Side-chain changes in a minibinder against a sigma 28 subunit

The target was the RNA polymerase sigma 28 subunit from unclassified Caudoviricetes, possibly a single domain of it.

Target sequence: MNNQRKQMNKRIVELREDYQRARGRINFLLAVKDHGEELENLEAFVGYIDNLVECFPESQRNVLRLCVLDDLPVTNAAAEIGYHYTWVHQLRDKAVETLEEILDGDNIIRSKHGIEIKEKLDELYGKSHSS

Starting minibinder sequence: SEERERQLRIFRELQLIFIRAMREKDEEERQRAADDFFDHIIDHFDDIMDLARSGRGGYERQFLSMLLLAFRTFGRDPEEFFDRIERR

Predicted structure:
């Protein structure tokens, strides 16, 4: 879609905001030495996103970190990495496309179908832990 | 703990397989990677579900998201998958 090159998908923007907010909150919790369940959950979320980035092709990883997660302008990211800005645009667009497919799965979870799948998984798990 | 570390490694491997399958352009190789994804879940079902049901880290949402998207994207029948888990 033409708008994708000028604007990121709403869900990608929400992911970035959640990621940045989690990193800031983690820094605060560490500074005040609050090492409870909130810190653990936030670190797991940030760790999941970091691991997801590691699964991308090497050429896309830094672009994804700088342009998508940190929201650095493409020209600044290109200078930082040492790529031509046109190449950075192409890499960002590809990474965003993959992320959008992953995030579509979250909407499916809330559907009737997703709830039924979750219930079946819980049933099968319960069978293996009851006797 | 050692149990949680094992579960996290298993889940990370699942994420890696999922991403590889999503990126594969050759249809035959895509379907093989999808097979690996579902096989990994079946092989490690209890560990994956223990982590997902722990209520921590959002692993349940992440697992369900990958699974549901995989059924749709790779054209796989959830009932066949459930039958395999039941008989694992």
């Amino acid at each position: 879609m033409n708008n994708q090159r000028k604007q990121m998908n709403k869900r990608i923007v929400e992911l970035r905001e959640d990621y940045q907010r989690a990193r800031g909150r983690i820094n605060f919790l560490l500074a005040v030495k609050d090492h409870g369940e909130e810190l653990e959950n936030l670190e797991a979320f940030v760790g999941y996103i970091d691991n997801l980035v590691e699964c991308f092709p090497e050429s896309q990883r830094n672009v994804l970190r700088l342009c998508v997660l940190d929201d650095l302008p493409v020209t600044n990211a290109a200078a930082e990495i040492g790529y031509h800005y046109t190449w950075v645009h192409q890499l960002r667009d590809k990474a965003v496309e993959t992320l959008e497919e992953i995030l579509d799965g979250d909407n499916i979870i809330r559907s009737k179908h997703g709830i039924e799948i979750k219930e079946k998984l819980d049933e099968l798990y319960g069978k293996s832990h009851s006797s | 703990s050692e149990e949680r570390e094992r579960q996290l490694r298993i889940f990370r491997e699942l994420q890696l397989i999922f991403i590889r399958a999503m990126r594969e352009k050759d249809e035959e190789e895509r379907q093989r990677a999808a097979d690996d994804f579902f096989d990994h879940i079946i092989d490690h079902f209890d560990d994956i579900m223990d982590l997902a049901r722990s209520g921590r880290g959002g692993y349940e949402r992440q697992f369900l998201s990958m699974l549901l998207l995989a059924f749709r994207t790779f054209g796989r029948d959830p009932e066949e998958f459930f039958d395999r888990i039941e008989r694992r």

All structures and changes in binding described here were computational predictions, not laboratory measurements.

Trial 1. L16I, in the binder's first helix, was predicted to be neutral. Leucine had made no steady contact with the target, and isoleucine only grazed the target's C55. Elsewhere, a salt bridge appeared and hydrogen bonds were lost, with no evident net effect. Exchanging similar hydrophobic side chains at the margin of the interface probably mattered little, and the starting sequence remained the working design.

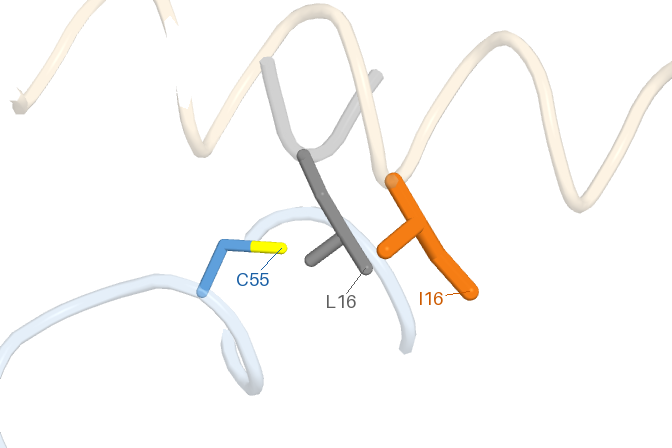
L16I is shown with the target's C55, with the old side chain in gray, the new one in orange and target residues in blue. Only one of the repeated predictions is pictured each time, with dashes for its possible hydrogen bonds; only those that persist from model to model count as bonds in the text.

Trial 2. R53I, in the second helix, left predicted binding about the same. Arginine had formed a salt bridge with the target's D122 and rested against its Y125. Isoleucine gave up the charge pair but still met the tyrosine ring, suggesting that the salt bridge was dispensable when nonpolar contact remained. The change was not kept.

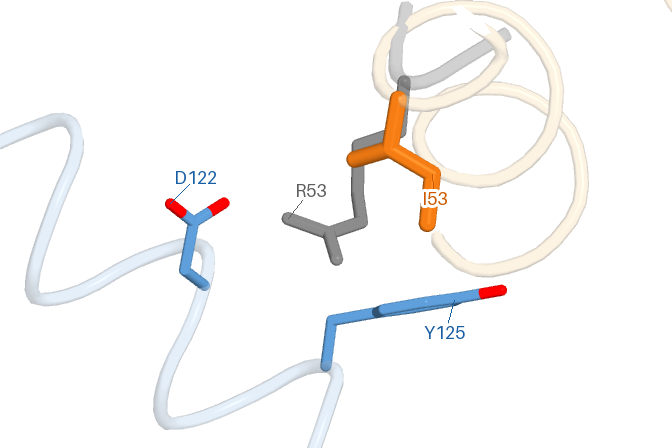
R53I is shown with the target's D122 and Y125.

Trial 3. F45M, also in the second helix, was predicted to be harmless. The phenylalanine ring had lain against the target's L121, L124 and Y125, whereas methionine only brushed L121 and Y125. A salt bridge appeared between the binder's R72 and the target's D104, while other contacts lapsed. The contacts did not clearly explain why the thinner packing was tolerated. F45 was retained.

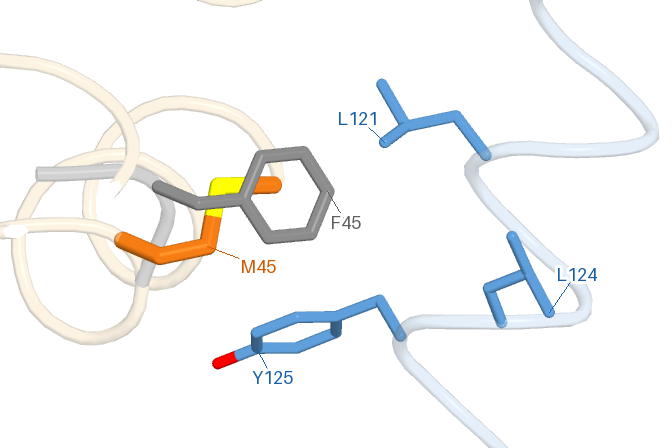
F45M is shown with the target's L121, L124 and Y125.

Trial 4. The third-helix change L68M was predicted to make no real difference. Leucine had nestled among the target's I108, I109, G114 and I117, and methionine kept these neighbors while also reaching H113. This largely nonpolar patch apparently accepted either a branched or a flexible hydrophobic side chain. The working design kept L68.

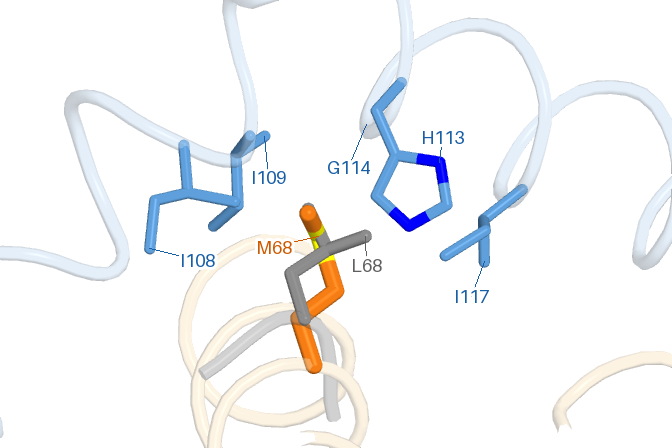
L68M is shown with the target's I108, I109, H113, G114 and I117.

Trial 5. R23Q, in the first helix, was predicted to strengthen binding. Arginine had leaned on the target's C55. Glutamine instead formed hydrogen bonds with the target's Q60 and T98 and lay against K94 and T98. The binder's F18 and I19 also gained contact with the target's I102 and F56, respectively. An uncharged side chain may have settled more easily beside the positive K94, allowing the helix to sit closer. R23Q entered the working design.

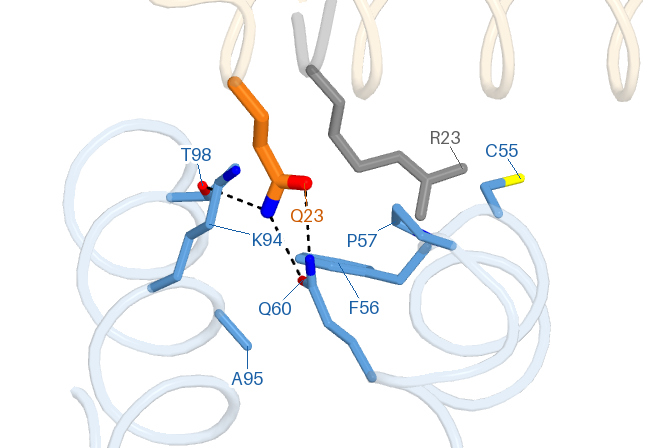
R23Q is shown with target residues including C55, Q60, K94 and T98.

Trial 6. Q23N/Q62L was predicted to destabilize the complex. Asparagine, a methylene shorter than glutamine, lost the hydrogen bonds to the target's Q60 and T98 and only skimmed P57, K94 and T98. In the third helix, leucine at position 62 met the target's Y48 just as glutamine had. The contacts pointed toward position 23, but this trial alone could not separate the changes. Both were discarded.

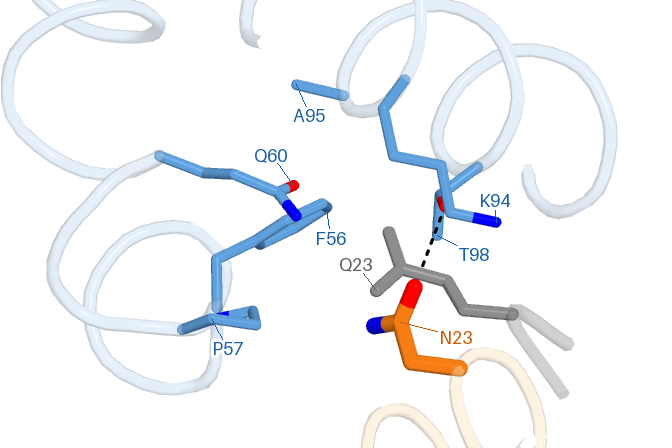
Q23N is shown with target residues including P57, Q60, K94 and T98.

Trial 7. Q23N on its own was predicted to be deleterious. Asparagine held a hydrogen bond to the target's T98, but lost the bond to Q60 and the packing against K94 and T98. Since the amide group was conserved, insufficient reach was the likely cause. This change could therefore have accounted for the previous result without any harm from Q62L. Q23 stayed.

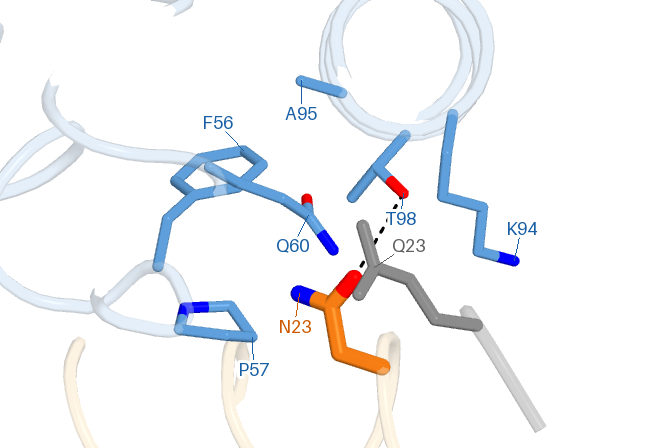
Q23N is shown with target residues including Q60, K94 and T98.

Trial 8. With S65Y, in the third helix, the binder was predicted to bind far more weakly. Serine had sat against the target's G105. Tyrosine touched G105, D106 and I109 and formed a hydrogen bond to D106, so the added contacts did not in themselves explain the result. A helical glycine lets a partner helix approach closely, and a bulky ring opposite it probably disturbed that fit. The change was rejected.

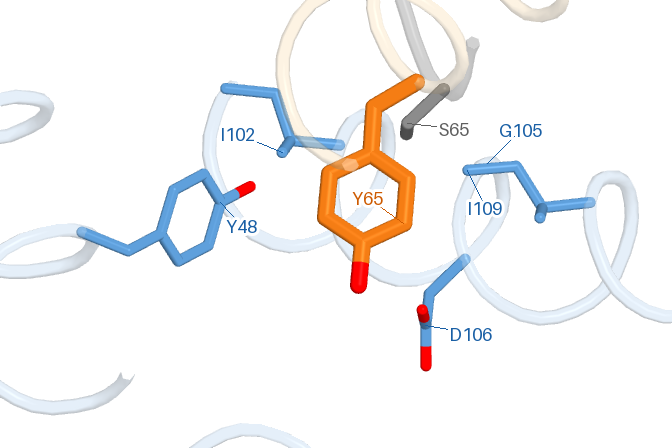
S65Y is shown with target residues including G105, D106 and I109.

Trial 9. D50V/L67Q was predicted to weaken binding. In the second helix, aspartate had both hydrogen-bonded to and rested on the target's Y125, which valine scarcely reached. In the third, glutamine kept only a faint version of leucine's contact with the target's L121. The binder's P78 also lost the target's I117, although new packing appeared elsewhere. A polar amide facing a hydrophobic surface was a plausible liability, but neither change was isolated, and neither was kept.

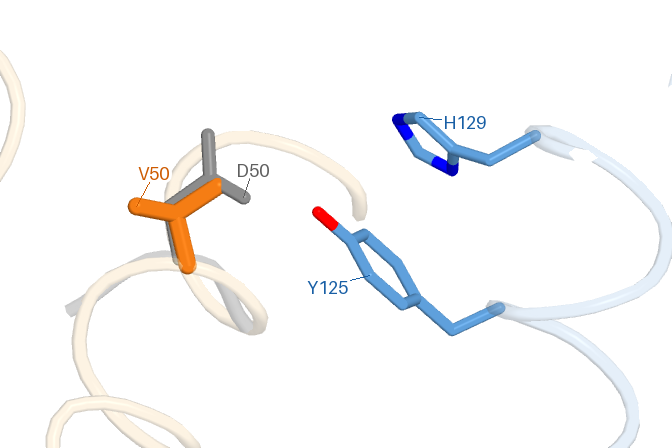
D50V is shown with the target's Y125 and H129.

Trial 10. The prediction for R12Y/D50W was neutral. In the first helix, arginine had only grazed the target's E54 and C55, whereas tyrosine settled against C55. Tryptophan at position 50 lost the hydrogen bond to the target's Y125 and made little contact with it despite its size. Both changes may have been unimportant, or a gain may have offset a loss. The working design was unchanged.

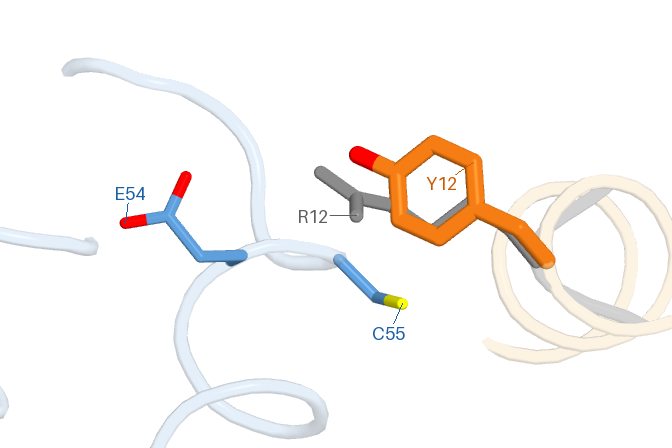
R12Y is shown with the target's E54 and C55.

Trial 11. D50E was predicted to be harmless. Glutamate preserved the negative charge but lost the hydrogen bond and most of the contact with the target's Y125. Meanwhile, the binder's S65 gained a hydrogen bond to the backbone of the target's I102, as it had in the previous trial. The aspartate's bond to Y125 thus seemed inessential, though the change offered no advantage and was not adopted.

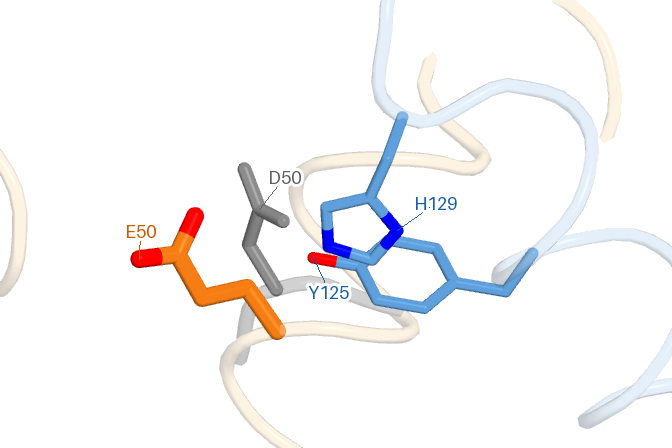
D50E is shown with the target's Y125 and H129.

Trial 12. Q23M was predicted neither to strengthen nor to weaken binding. Methionine exchanged glutamine's hydrogen bonds for packing against the target's C55, F56 and T98. The binder's I19 lost the target's F56, while its Q15 gained a hydrogen bond to the target's N51. Taken with the arginine and asparagine results, this suggested that position 23 needed an uncharged side chain of adequate length, whether polar or nonpolar. Glutamine was retained.

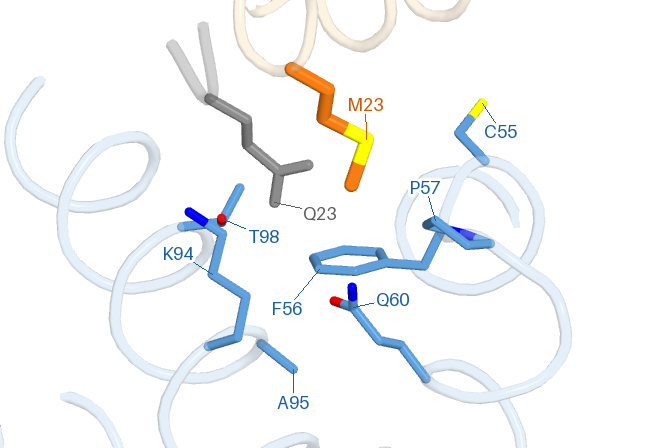
Q23M is shown with target residues including C55, F56, Q60 and T98.

Trial 13. D50I had no appreciable predicted effect. Isoleucine rested on the target's Y125 without a hydrogen bond, and the binder's D46 also came against that ring. Position 50 had now tolerated acidic, aromatic and branched aliphatic replacements. This made L67Q the likelier source of harm in trial 9, although valine was never tested alone. D50 remained in the working design.

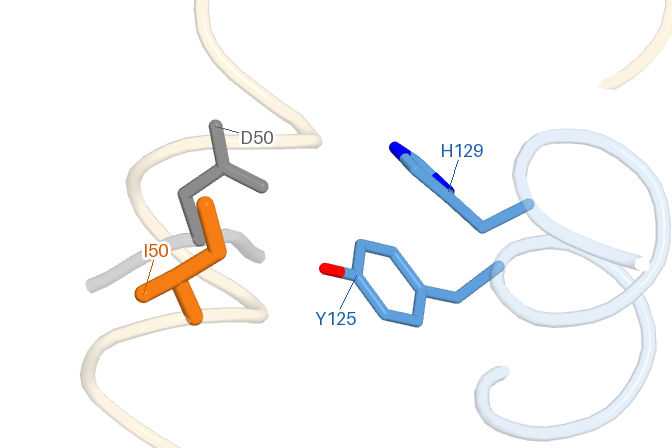
D50I is shown with the target's Y125 and H129.

Trial 14. M22L, in the first helix, was predicted to stabilize the complex. Methionine had lain against the target's charged E101, whereas leucine engaged T98 and I102. The binder's I19 took over from F18 in contacting the target's I102, and the binder's R72 formed a salt bridge with the target's D104. That bridge had also appeared in neutral and deleterious trials, so a better match between leucine and the nonpolar surface was the more convincing explanation. M22L was carried forward.

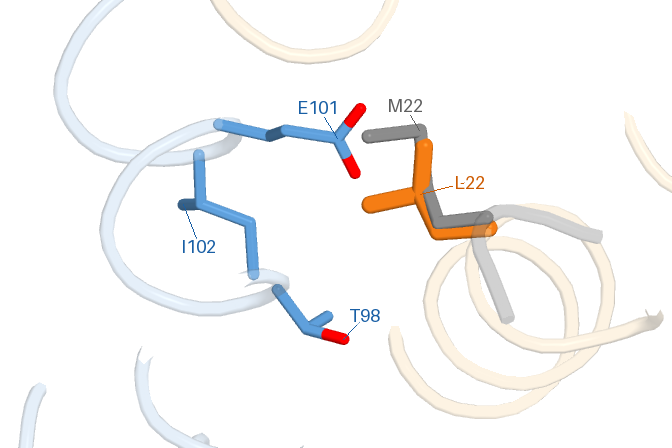
M22L is shown with the target's T98, E101 and I102.

Trial 15. L67W/L69D, both in the third helix, was predicted to be strongly deleterious. Tryptophan kept leucine's contact with the target's L121 and extended to I117, which the binder's F71 no longer touched. At position 69, leucine had rested against the target's E101. Aspartate brought a like charge close to that glutamate and also pressed on G105 and I108. Repulsion, a partly buried charge and crowding by tryptophan could each have contributed, and their effects could not be separated. Both leucines stayed.

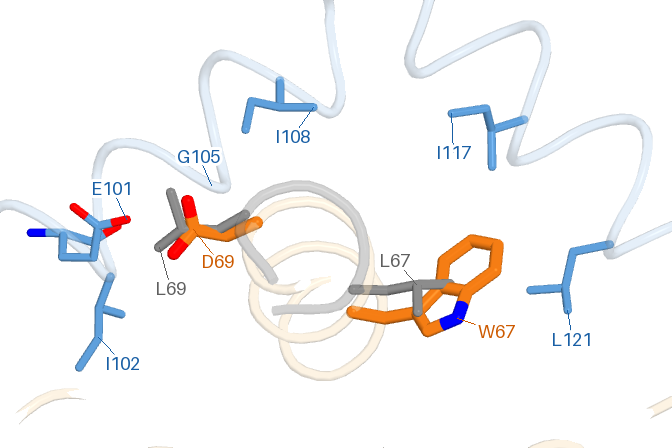
L67W/L69D is shown with target residues including E101, G105, I108, I117 and L121.

Trial 16. With L16Q/R61N, the binder was predicted to bind more tightly. In the first helix, L16 had by now come to rest on the target's C55, and glutamine preserved that contact. In the third, asparagine kept arginine's contact with the target's I109 but gave up its salt bridge to D106. The contacts offered no clear reason for the gain, and neither change could be credited alone. Both joined the working design.

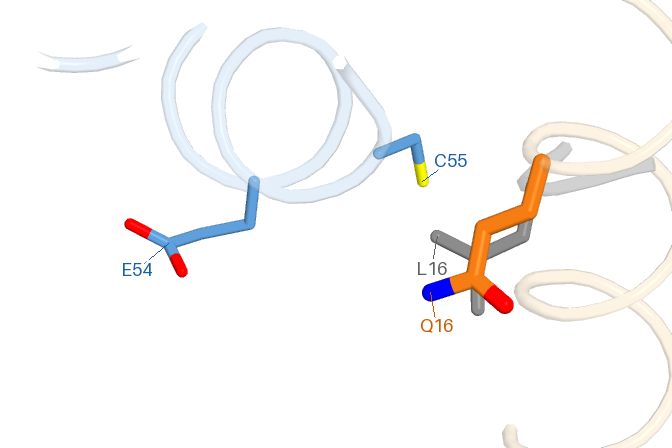
L16Q is shown with the target's E54 and C55.

Trial 17. Q16S/S65T was predicted to be harmful. Serine at position 16 still touched the target's C55, and threonine at position 65 still faced its G105, so the contacts did not account for the loss. Threonine's extra methyl group might have crowded the close approach to glycine, consistent with the tyrosine result, but the shorter side chain at position 16 could also have been responsible. Neither change was kept.

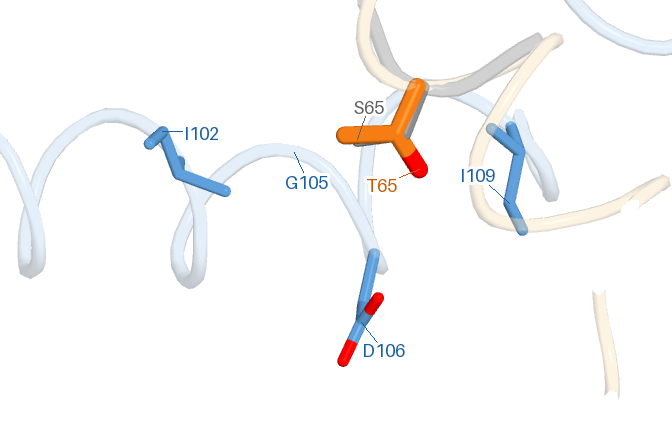
S65T is shown with target residues including I102, G105 and D106.

The best design overall was the working design from trial 16, which carried L16Q/M22L/R23Q/R61N. It was predicted to bind far more tightly than the starting design, and its interface was modelled with confidence.

Final minibinder sequence: SEERERQLRIFRELQQIFIRALQEKDEEERQRAADDFFDHIIDHFDDIMDLARSGRGGYENQFLSMLLLAFRTFGRDPEEFFDRIERR

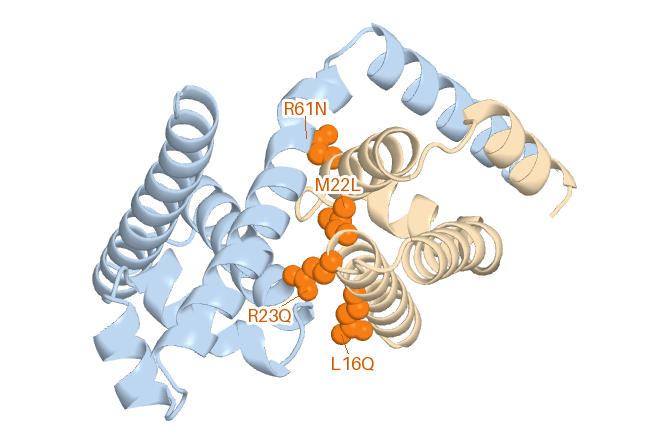
The whole final complex is shown with the target in pale blue, the binder in pale orange and the side chains that differ from the start as orange spheres.

Against this target, the predictions favored a broad hydrophobic contact surface. The binder's L68 sat among the target's I108, I109, G114 and I117, and the binder's F45, M49, L67 and F82 gathered around the target's L121, with both phenylalanines also reaching L124. Methionine was tolerated at positions 45 and 68, while M49 and F82 were never varied. Leucine remained the best-supported choice at positions 67 and 69, although their replacements were tested only in pairs.

The clearest predicted gains came from the binder's first helix, where I19 met the target's C55, F56, T98 and I102. Leucine was favored at position 22, against T98 and I102. Position 23 favored an uncharged side chain with enough reach, either glutamine for hydrogen bonding or methionine for packing, over arginine or asparagine. Q16 and N61 were favored as a pair, whereas positions 50 and 53, beside the target's Y125, were permissive.

Opposite the target's G105, the predictions favored a small serine at binder position 65 and argued strongly against a bulky ring. Less certainly, they argued against a polar or very large residue at position 67 and a negative charge at position 69, near the target's E101. Overall, they favored side chains whose size and polarity matched the local surface over those that merely added contacts.